# Fitting a minibinder to a Streptomyces peptidoglycan-binding protein

A glycine sits in a loop between helices on the target, a peptidoglycan-binding domain-containing protein from Streptomyces. Having no side chain, it leaves its backbone open to a partner, here a helical minibinder of 94 residues.

Target sequence: GSPSPSVSPSPGRSATSAGASTGSSAAGANEADDSRLVVPKTLRVGDDDPEVTELQLRLRQLGIYTGDIDQNFDDQVEQAVIVYQNTRGITKDKEEPGVYGLVTRQRLETETKEP

Starting binder sequence: NSLEEALKIAKKNEDSDPDLVARIIDKVAKKIEEEFPDNERIRYLVENVFYLVRQIQDPDKSPGKIRQFMKMLINAFEHLIEVVEEVREEEEDD

Predicted structure:
């Protein structure tokens, strides 16, 4: 027993606090700094963009997108975005219906796995 | 297994009787919601289904829109069933 504050009443947990170090993940910090200048695109019907592919795949994970994975933000993508927004309480004061902006993207990326 | 039977009926009648399909899926989704009231994943999937049912039941929707929403509804319902069966299997792992 050390006389430090660690003598306070912690019942004998055999938890491996030595594994709490996160040093192995520090290598990515510079990459995050470079990307802070890049604003994710707002996507809407008519867009043909690689980011639409990711959107299509995430909407498919939720069972609400049935179209092709083809980078084309068409009516089917727009309708799936509207369904997502309505069922998650993303109202028009937060984001334009059918538009995949930062609010909708942040919620969808939290709920789905990266494809 | 009544979920797969409901899905088969829905797929069989998808084109010919959208109102029947919507009513069947609505009833099944309500029972699923009652069966799993605390499951957040199921709750969100059920909400997708309810929204789509309401779009199909809107008398002002064009036939083209009804067909679009019906495809989405069948897919959403199939996905909901898959998740329900997954959750039930987790509960049977005793």
């Amino acid at each position: 027993g050390s006389p430090s504050p660690s003598v306070s009443p912690s019942p004998g947990r055999s938890a491996t606090s030595a594994g709490a170090s996160t040093g192995s993940s520090a290598a990515g910090a510079n990459e995050a700094d470079d990307s802070r200048l890049v604003v994710p695109k707002t996507l809407r019907v008519g867009d043909d963009d690689p980011e639409v592919t990711e959107l299509q795949l995430r909407l498919r994970q939720l069972g609400i997108y049935t179209g092709d994975i083809d980078q084309n933000f068409d009516d089917q993508v727009e309708q799936a975005v509207i369904v997502y927004q309505n069922t998650r309480g993303i109202t028009k004061d937060k984001e334009e219906p059918g538009v995949y902006g930062l609010v909708t993207r942040q919620r969808l990326e939290t709920e789905t796995k990266e494809p | 297994n009544s979920l797969e039977e409901a899905l088969k009926i829905a797929k069989k009648n998808e084109d010919s009787d959208p109102d029947l399909v919507a009513r069947i899926i609505d009833k099944v989704a309500k029972k699923i919601e009652e069966e799993f009231p605390d499951n957040e994943r199921i709750r969100y999937l059920v909400e997708n289904v309810f929204y789509l049912v309401r779009q199909i039941q809107d008398p002002d929707k064009s036939p083209g829109k009804i067909r679009q929403f019906m495809k989405m509804l069948i897919n959403a319902f199939e996905h909901l069933i898959e998740v329900v069966e997954e959750v039930r299997e987790e509960e049977e792992d005793d």

All structures and binding verdicts here are computed predictions, untested by experiment.

The glycine is target G63. Binder helix 4 lies against its loop through N75, A76 and H79, while binder F69 and M72 rest on the target helix bearing Q79 and V83. From binder helix 3, Y44, N48 and Y51 reach the end of that helix, around target N86, T87 and R88. This design is the first lead, and every change is made to the binder.

## Mutant 1

This mutant changes N to Q at position 39, N to I at position 48, A to N at position 76 and H to V at position 79. Predicted verdict: an impaired binder.

In the lead, binder N48 hydrogen-bonds to target T87 and R88, while binder A76 and H79 bond to the target backbone at G63 and Q61, respectively. Binder N39 lies in a loop without a steady partner. The mutant cannot be placed confidently on the target, and no single change can be blamed.

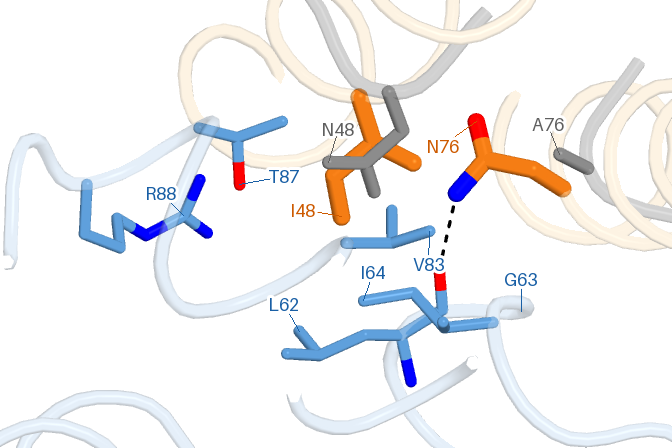
N to I at position 48 and A to N at position 76 near target G63, T87 and R88, with old side chains gray, new ones orange and target residues blue. The close-ups each come from a single predicted structure, whose polar contacts are dashed; the text goes by what most predictions agree on, which may be fewer bonds.

## Mutant 2

Versus the current lead, the mutant with E to D at position 47 and F to Y at position 69 is predicted to be much the weaker binder.

Binder E47 on helix 3 only grazes target T87, and binder F69 on helix 4 rests against target Q79. Both changes look conservative, one shortening an acid and the other adding a hydroxyl, yet together they leave no reliable binding arrangement.

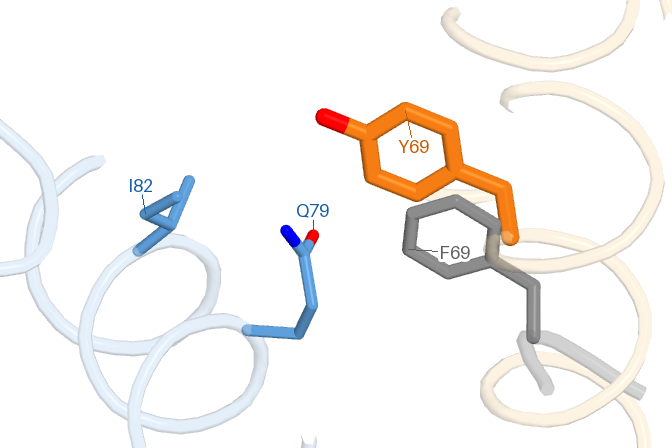
F to Y at position 69, beside target Q79 and I82.

## Mutant 3

Next to the current lead, the mutant with Y to H at position 51 and M to S at position 72 is expected to bind far worse.

Binder Y51 covers target V83, N86 and T87 and hydrogen-bonds to that N86. Binder M72 lies across target Q79, A80 and V83. Smaller, more polar side chains plausibly strip this target helix of its cover, although the mutant's placement is too uncertain to show it.

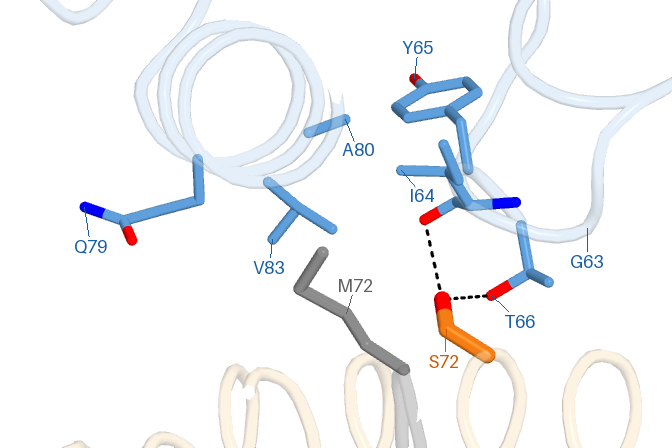
M to S at position 72, with target I64, Q79, A80 and V83.

## Mutant 4

The only change here is F to Y at position 69. Predicted verdict: an impaired binder.

The lead's phenyl ring sits against target Q79, whereas the tyrosine version finds no dependable fit. The added hydroxyl may be costly to take out of water. The loss is smaller than in mutant 2, suggesting that the change at position 47 contributes there.

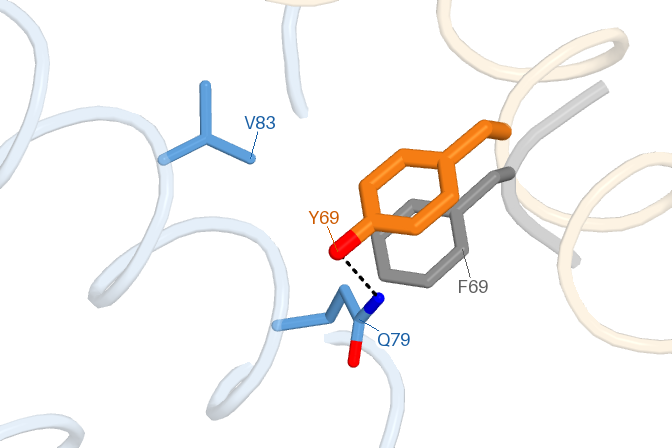
F to Y at position 69, beside target Q79 and V83.

## Mutant 5

Versus the current lead, the mutant with L to N at position 52, K to Y at position 71, M to R at position 72 and A to L at position 76 is modelled as a far weaker binder.

Binder L52 and K71 only brush target V83 and T66, respectively. The other changes put a charge where binder M72 meets target A80 and V83, and add bulk where binder A76 bonds backbone to backbone with target G63. Either could disrupt the fit, but no trustworthy complex emerges to check this.

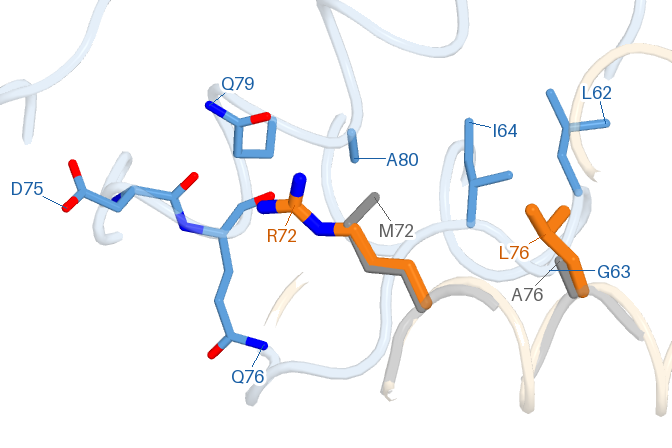
M to R at position 72 and A to L at position 76, laid onto the lead's pose near target G63, Q79 and A80.

## Mutant 6

Next to the current lead, the mutant with Y to E at position 44, E to L at position 47, Y to M at position 51 and M to Y at position 72 is predicted to bind far worse.

The binder gives up the Y44 ring against target R88 and the Y51 hydroxyl near target N86. A rigid ring also replaces its flexible M72, and position 47, beside target T87, loses its charge. With the mutant's position unresolved, these effects cannot be separated.

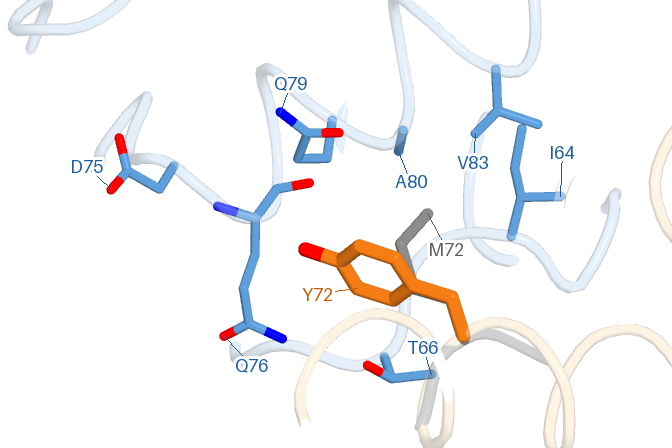
M to Y at position 72, laid onto the lead's pose near target I64, Q79, A80 and V83.

## Mutant 7

This mutant carries E to D at position 47 alone. Computed verdict: an impaired binder.

Binder E47 makes only glancing contact with target T87, yet removing one methylene leaves no convincing complex. Reach may matter, since the charge is unchanged, but that faint contact does not explain the loss.

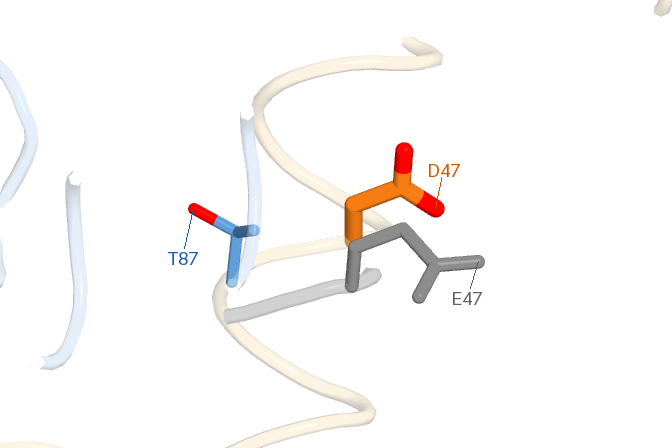
E to D at position 47, beside target T87.

## Mutant 8

Versus the current lead, the mutant with L to K at position 45 and Q to K at position 68 is expected to be a much weaker binder.

Binder L45 on helix 3 just reaches target L62, while binder Q68 on helix 4 has no lasting partner. The mutant does not settle reliably on the target. Lysine would be a poor neighbor for a nonpolar leucine, but either change could be responsible.

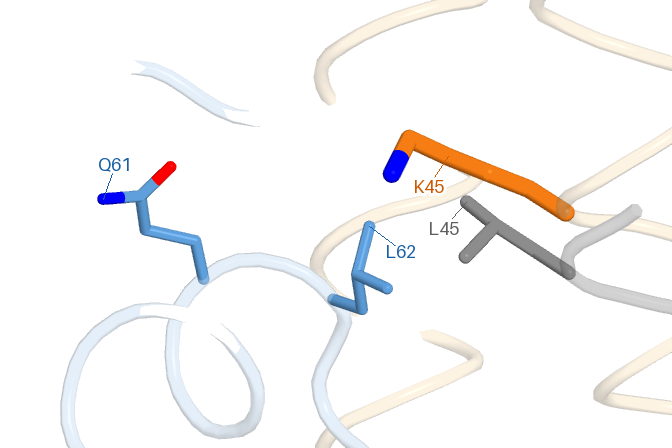
L to K at position 45, beside target Q61 and L62.

## Mutant 9

Next to the current lead, the mutant with L to I at position 52 is predicted to bind about equally well.

Binder L52 on helix 3 skims target V83, and the isoleucine keeps no steady contact. Moving the branch preserves size and nonpolar character, and so light a touch apparently costs little to lose. The change is not carried forward.

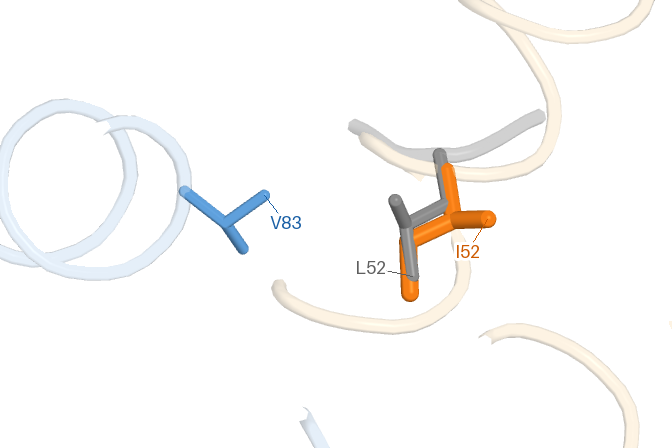
L to I at position 52, beside target V83.

## Mutant 10

Here the change is L to M at position 45. Predicted verdict: an impaired binder.

The lead's leucine lightly touches target L62, and the methionine version has no well-defined placement. Both side chains are nonpolar, so leucine's compact, branched shape may be what counts, either at the interface or within the binder's own fold.

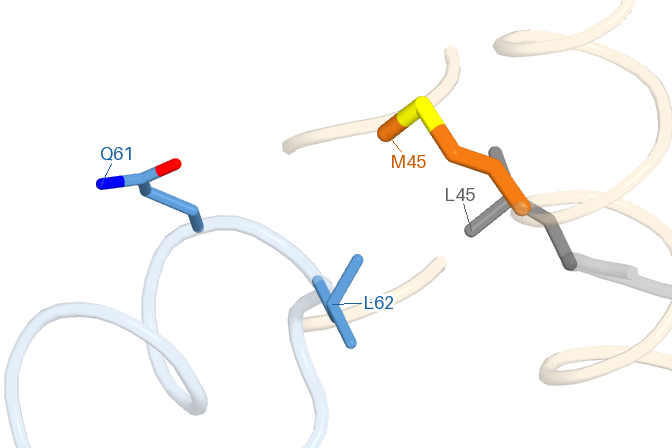
L to M at position 45, beside target Q61 and L62.

## Mutant 11

Versus the current lead, the mutant with Q to H at position 68 is computed to be much the weaker binder.

Binder Q68 has no persistent contact with the target, yet putting histidine on this part of helix 4 leaves no credible complex. The contacts offer no explanation.

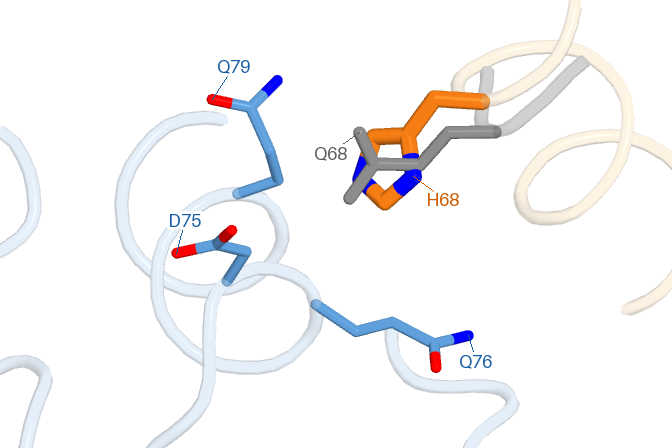
Q to H at position 68, with target D75, Q76 and Q79.

## Mutant 12

Next to the current lead, the mutant with N to I at position 48 and H to V at position 79 is predicted to bind far better. It becomes the lead, carrying both changes forward.

Binder N48 lies against target I64 and hydrogen-bonds to target T87 and R88; the isoleucine instead nestles against target L62 and T87. At position 79, valine keeps the contact with target G63 but gives up target L62 and the bond to the Q61 backbone.

Other binder residues adjust. E47 gains a salt bridge with target R88, Y44 trades packing against that arginine for a backbone hydrogen bond, and F69 shifts from target Q79 to V83.

A reasonable inference is that isoleucine covers nonpolar target surface while freeing the arginine to pair with an acid, though neither change is tested alone. Both also occur in mutant 1, which points to position 39, position 76 or both as the trouble there.

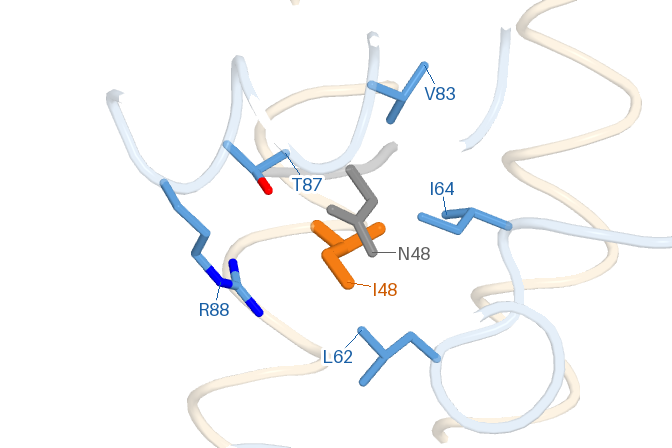
N to I at position 48, among target L62, I64, T87 and R88.

## Mutant 13

This mutant changes L to M at position 45 and I to K at position 48. Predicted verdict: a severely impaired binder.

In the current lead, binder L45 and I48 both press on target L62. The mutant lacks a reliable fit. Methionine is already unfavorable in mutant 10, and lysine probably adds the cost of burying a charge in a nonpolar patch.

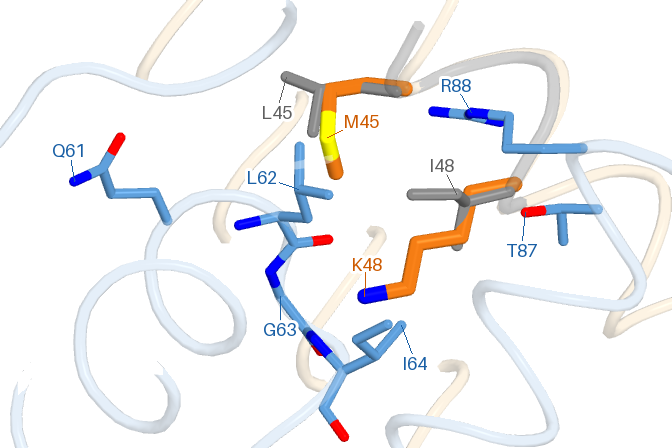
I to K at position 48 and L to M at position 45, laid onto the lead's pose near target L62, T87 and R88.

## Mutant 14

Versus the current lead, the mutant with Y to L at position 44 is predicted to be the stronger binder. It takes over as the lead.

Binder Y44 makes a backbone hydrogen bond with target R88 and leans on target E111. Leucine fits against target L62, R88 and E111, so it joins binder L45 and I48 around the same target leucine. The smaller aliphatic side chain seems to suit this recess, which the carbon stems of the charged residues can help line. The gain comes even though binder Y51 loses target T87 and binder F69 loses target V83.

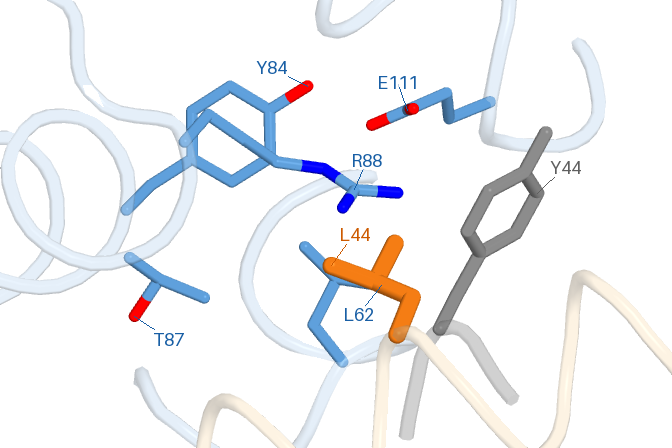
Y to L at position 44, among target L62, Y84, R88 and E111.

## Mutant 15

Next to the current lead, the mutant with L to N at position 44, I to R at position 48, Y to F at position 51 and F to N at position 69 is expected to bind far worse.

The binder moves to a different pose. Its N44 grazes target N30 and E31, its R48 hydrogen-bonds to target Q106, and its F51 rests on target Q106 and E109. Position 69, against target Q79 in the lead, loses steady contact. Polar replacements around target L62, with no hydroxyl left for target N86, plausibly make the original site unattractive.

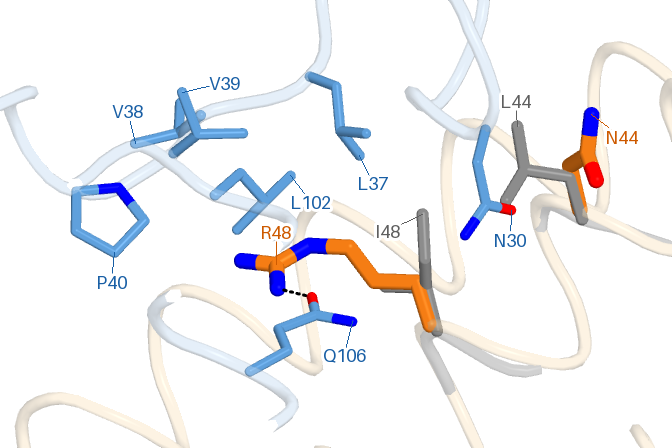
I to R at position 48 and L to N at position 44, with the old binder laid onto the new pose near target N30, L102 and Q106.

## Mutant 16

The changes are L to H at position 44, L to M at position 52, M to P at position 72 and A to I at position 76. Computed verdict: a severely impaired binder.

In the lead, binder L44 meets target L62, binder L52 and M72 meet target V83, and binder A76 sits against target G63. Proline is a natural suspect because it breaks a helix's backbone hydrogen bonding. However, all of these contact positions change at once, and the resulting complex is too uncertain to interpret.

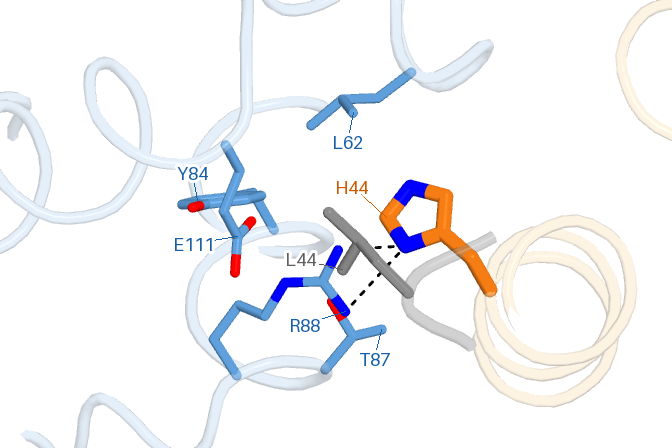
L to H at position 44, among target L62, Y84, R88 and E111.

## Mutant 17

Versus the current lead, the mutant with E to K at position 14, R to Q at position 43, K to M at position 65 and A to T at position 76 is modelled as the stronger binder. All four changes pass into the new lead.

Binder A76 touches target G63 and bonds to its backbone. Threonine stays against that glycine and hydrogen-bonds to the backbone of both target L62 and G63, and a small hydroxyl-bearing side chain is well suited to such an exposed loop. Binder M72 also gains target I64, while binder V79 loses target G63.

Positions 14 on helix 1 and 43 on helix 3 have no steady target contact before or after, and position 65 on helix 4 loses its hydrogen bond to target Q79. Threonine is thus the likeliest contributor, but no mutant isolates it.

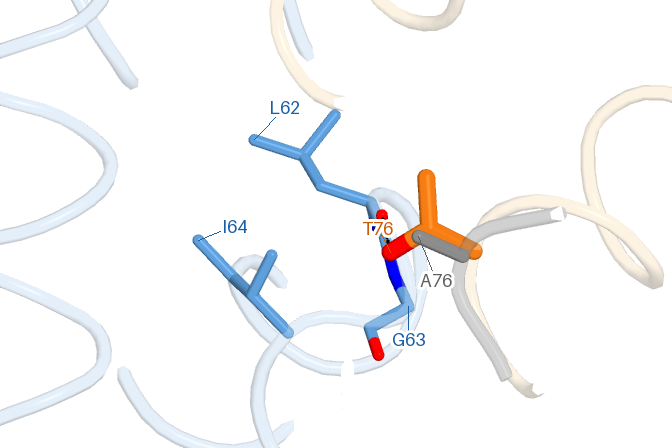
A to T at position 76, beside target L62, G63 and I64.

## Mutant 18

Next to the current lead, the mutant with K to R at position 71 and N to L at position 75 is predicted to bind worse.

Binder N75 hydrogen-bonds to the backbone of target G63 and lies against target G63 and T66. Leucine, lacking an amide, retains only the packing on the glycine. Position 71 stays peripheral, with lysine brushing target T66 and Q76 and arginine only T66. The lost hydrogen bond is the more plausible cause, although the changes are not separated.

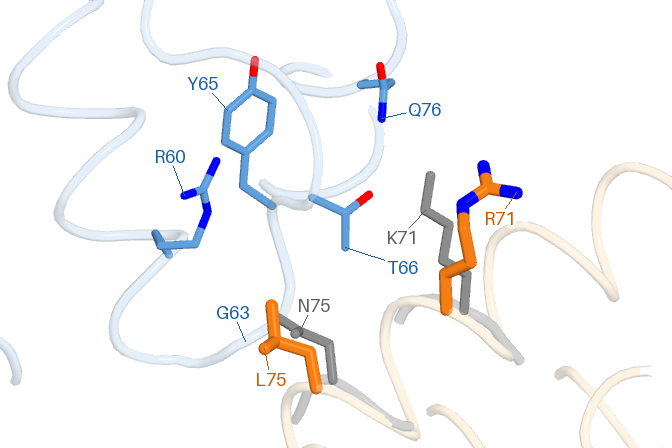
N to L at position 75 and K to R at position 71, near target G63, T66 and Q76.

## Mutant 19

This mutant changes R to Q at position 41, I to G at position 48, Y to W at position 51 and L to F at position 52. Predicted verdict: a severely impaired binder.

All four lie on binder helix 3, where R41 has no steady target partner. Glycine removes the side chain that meets target L62 and T87 and may loosen the helix, while larger rings at positions 51 and 52 may crowd target V83. Without a dependable model of the complex, these remain possibilities.

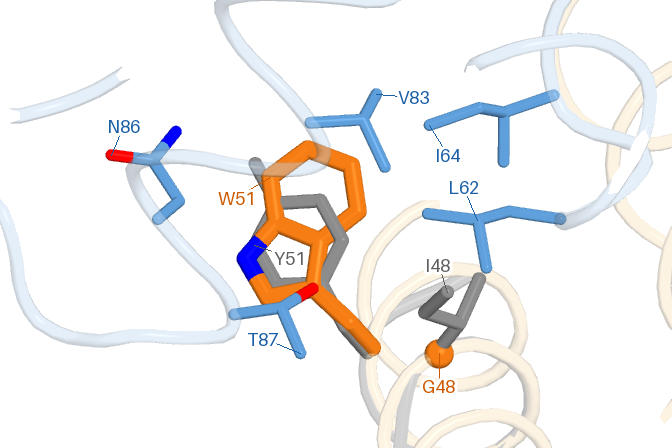
Y to W at position 51 and I to G at position 48, laid onto the lead's pose near target L62, V83, N86 and T87.

## The final design

The best design is mutant 17, which also carries the changes of mutants 12 and 14. Its modelled interface is confident, and it is predicted to bind far better than the starting design.

Final binder sequence: NSLEEALKIAKKNKDSDPDLVARIIDKVAKKIEEEFPDNERIQLLVEIVFYLVRQIQDPDKSPGMIRQFMKMLINTFEVLIEVVEEVREEEEDD

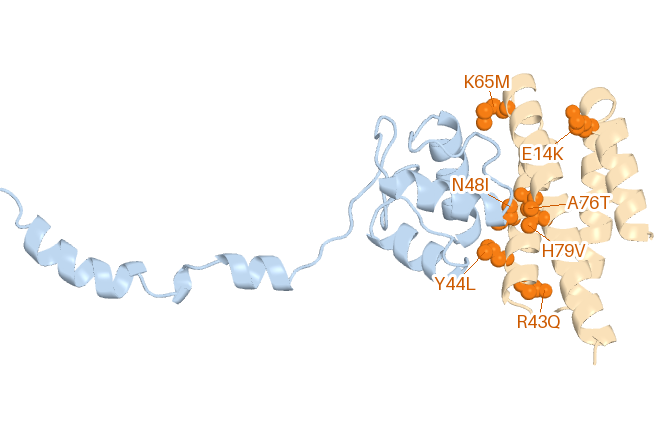
The whole final complex, with the target pale blue, the binder pale orange and side chains that differ from the start as orange spheres.

## What this target wants from a binder

The predictions favor branched, nonpolar side chains around target L62, supplied by binder L44, L45 and I48. Binder L44 also reaches target Y84, R88 and E111. Beside this cluster, they favor a glutamate at position 47 to pair with target R88, and a tyrosine at position 51 to cover target V83 and hydrogen-bond to target N86. Binder L52 and the flexible M72 complete the nonpolar cover of target V83, with the methionine extending to target I64 and Q79.

At the loop around target G63, the predictions favor compact polar residues that can bond to exposed backbone, namely binder N75 and T76.

They disfavor methionine at position 45, aspartate at 47, histidine at 68 and tyrosine at 69, each tested alone in the starting design. On the less direct evidence of combined changes, they also argue against charged or strongly polar residues in the cluster around target L62, replacing binder Y51, M72 or N75, and side chains larger than threonine at position 76.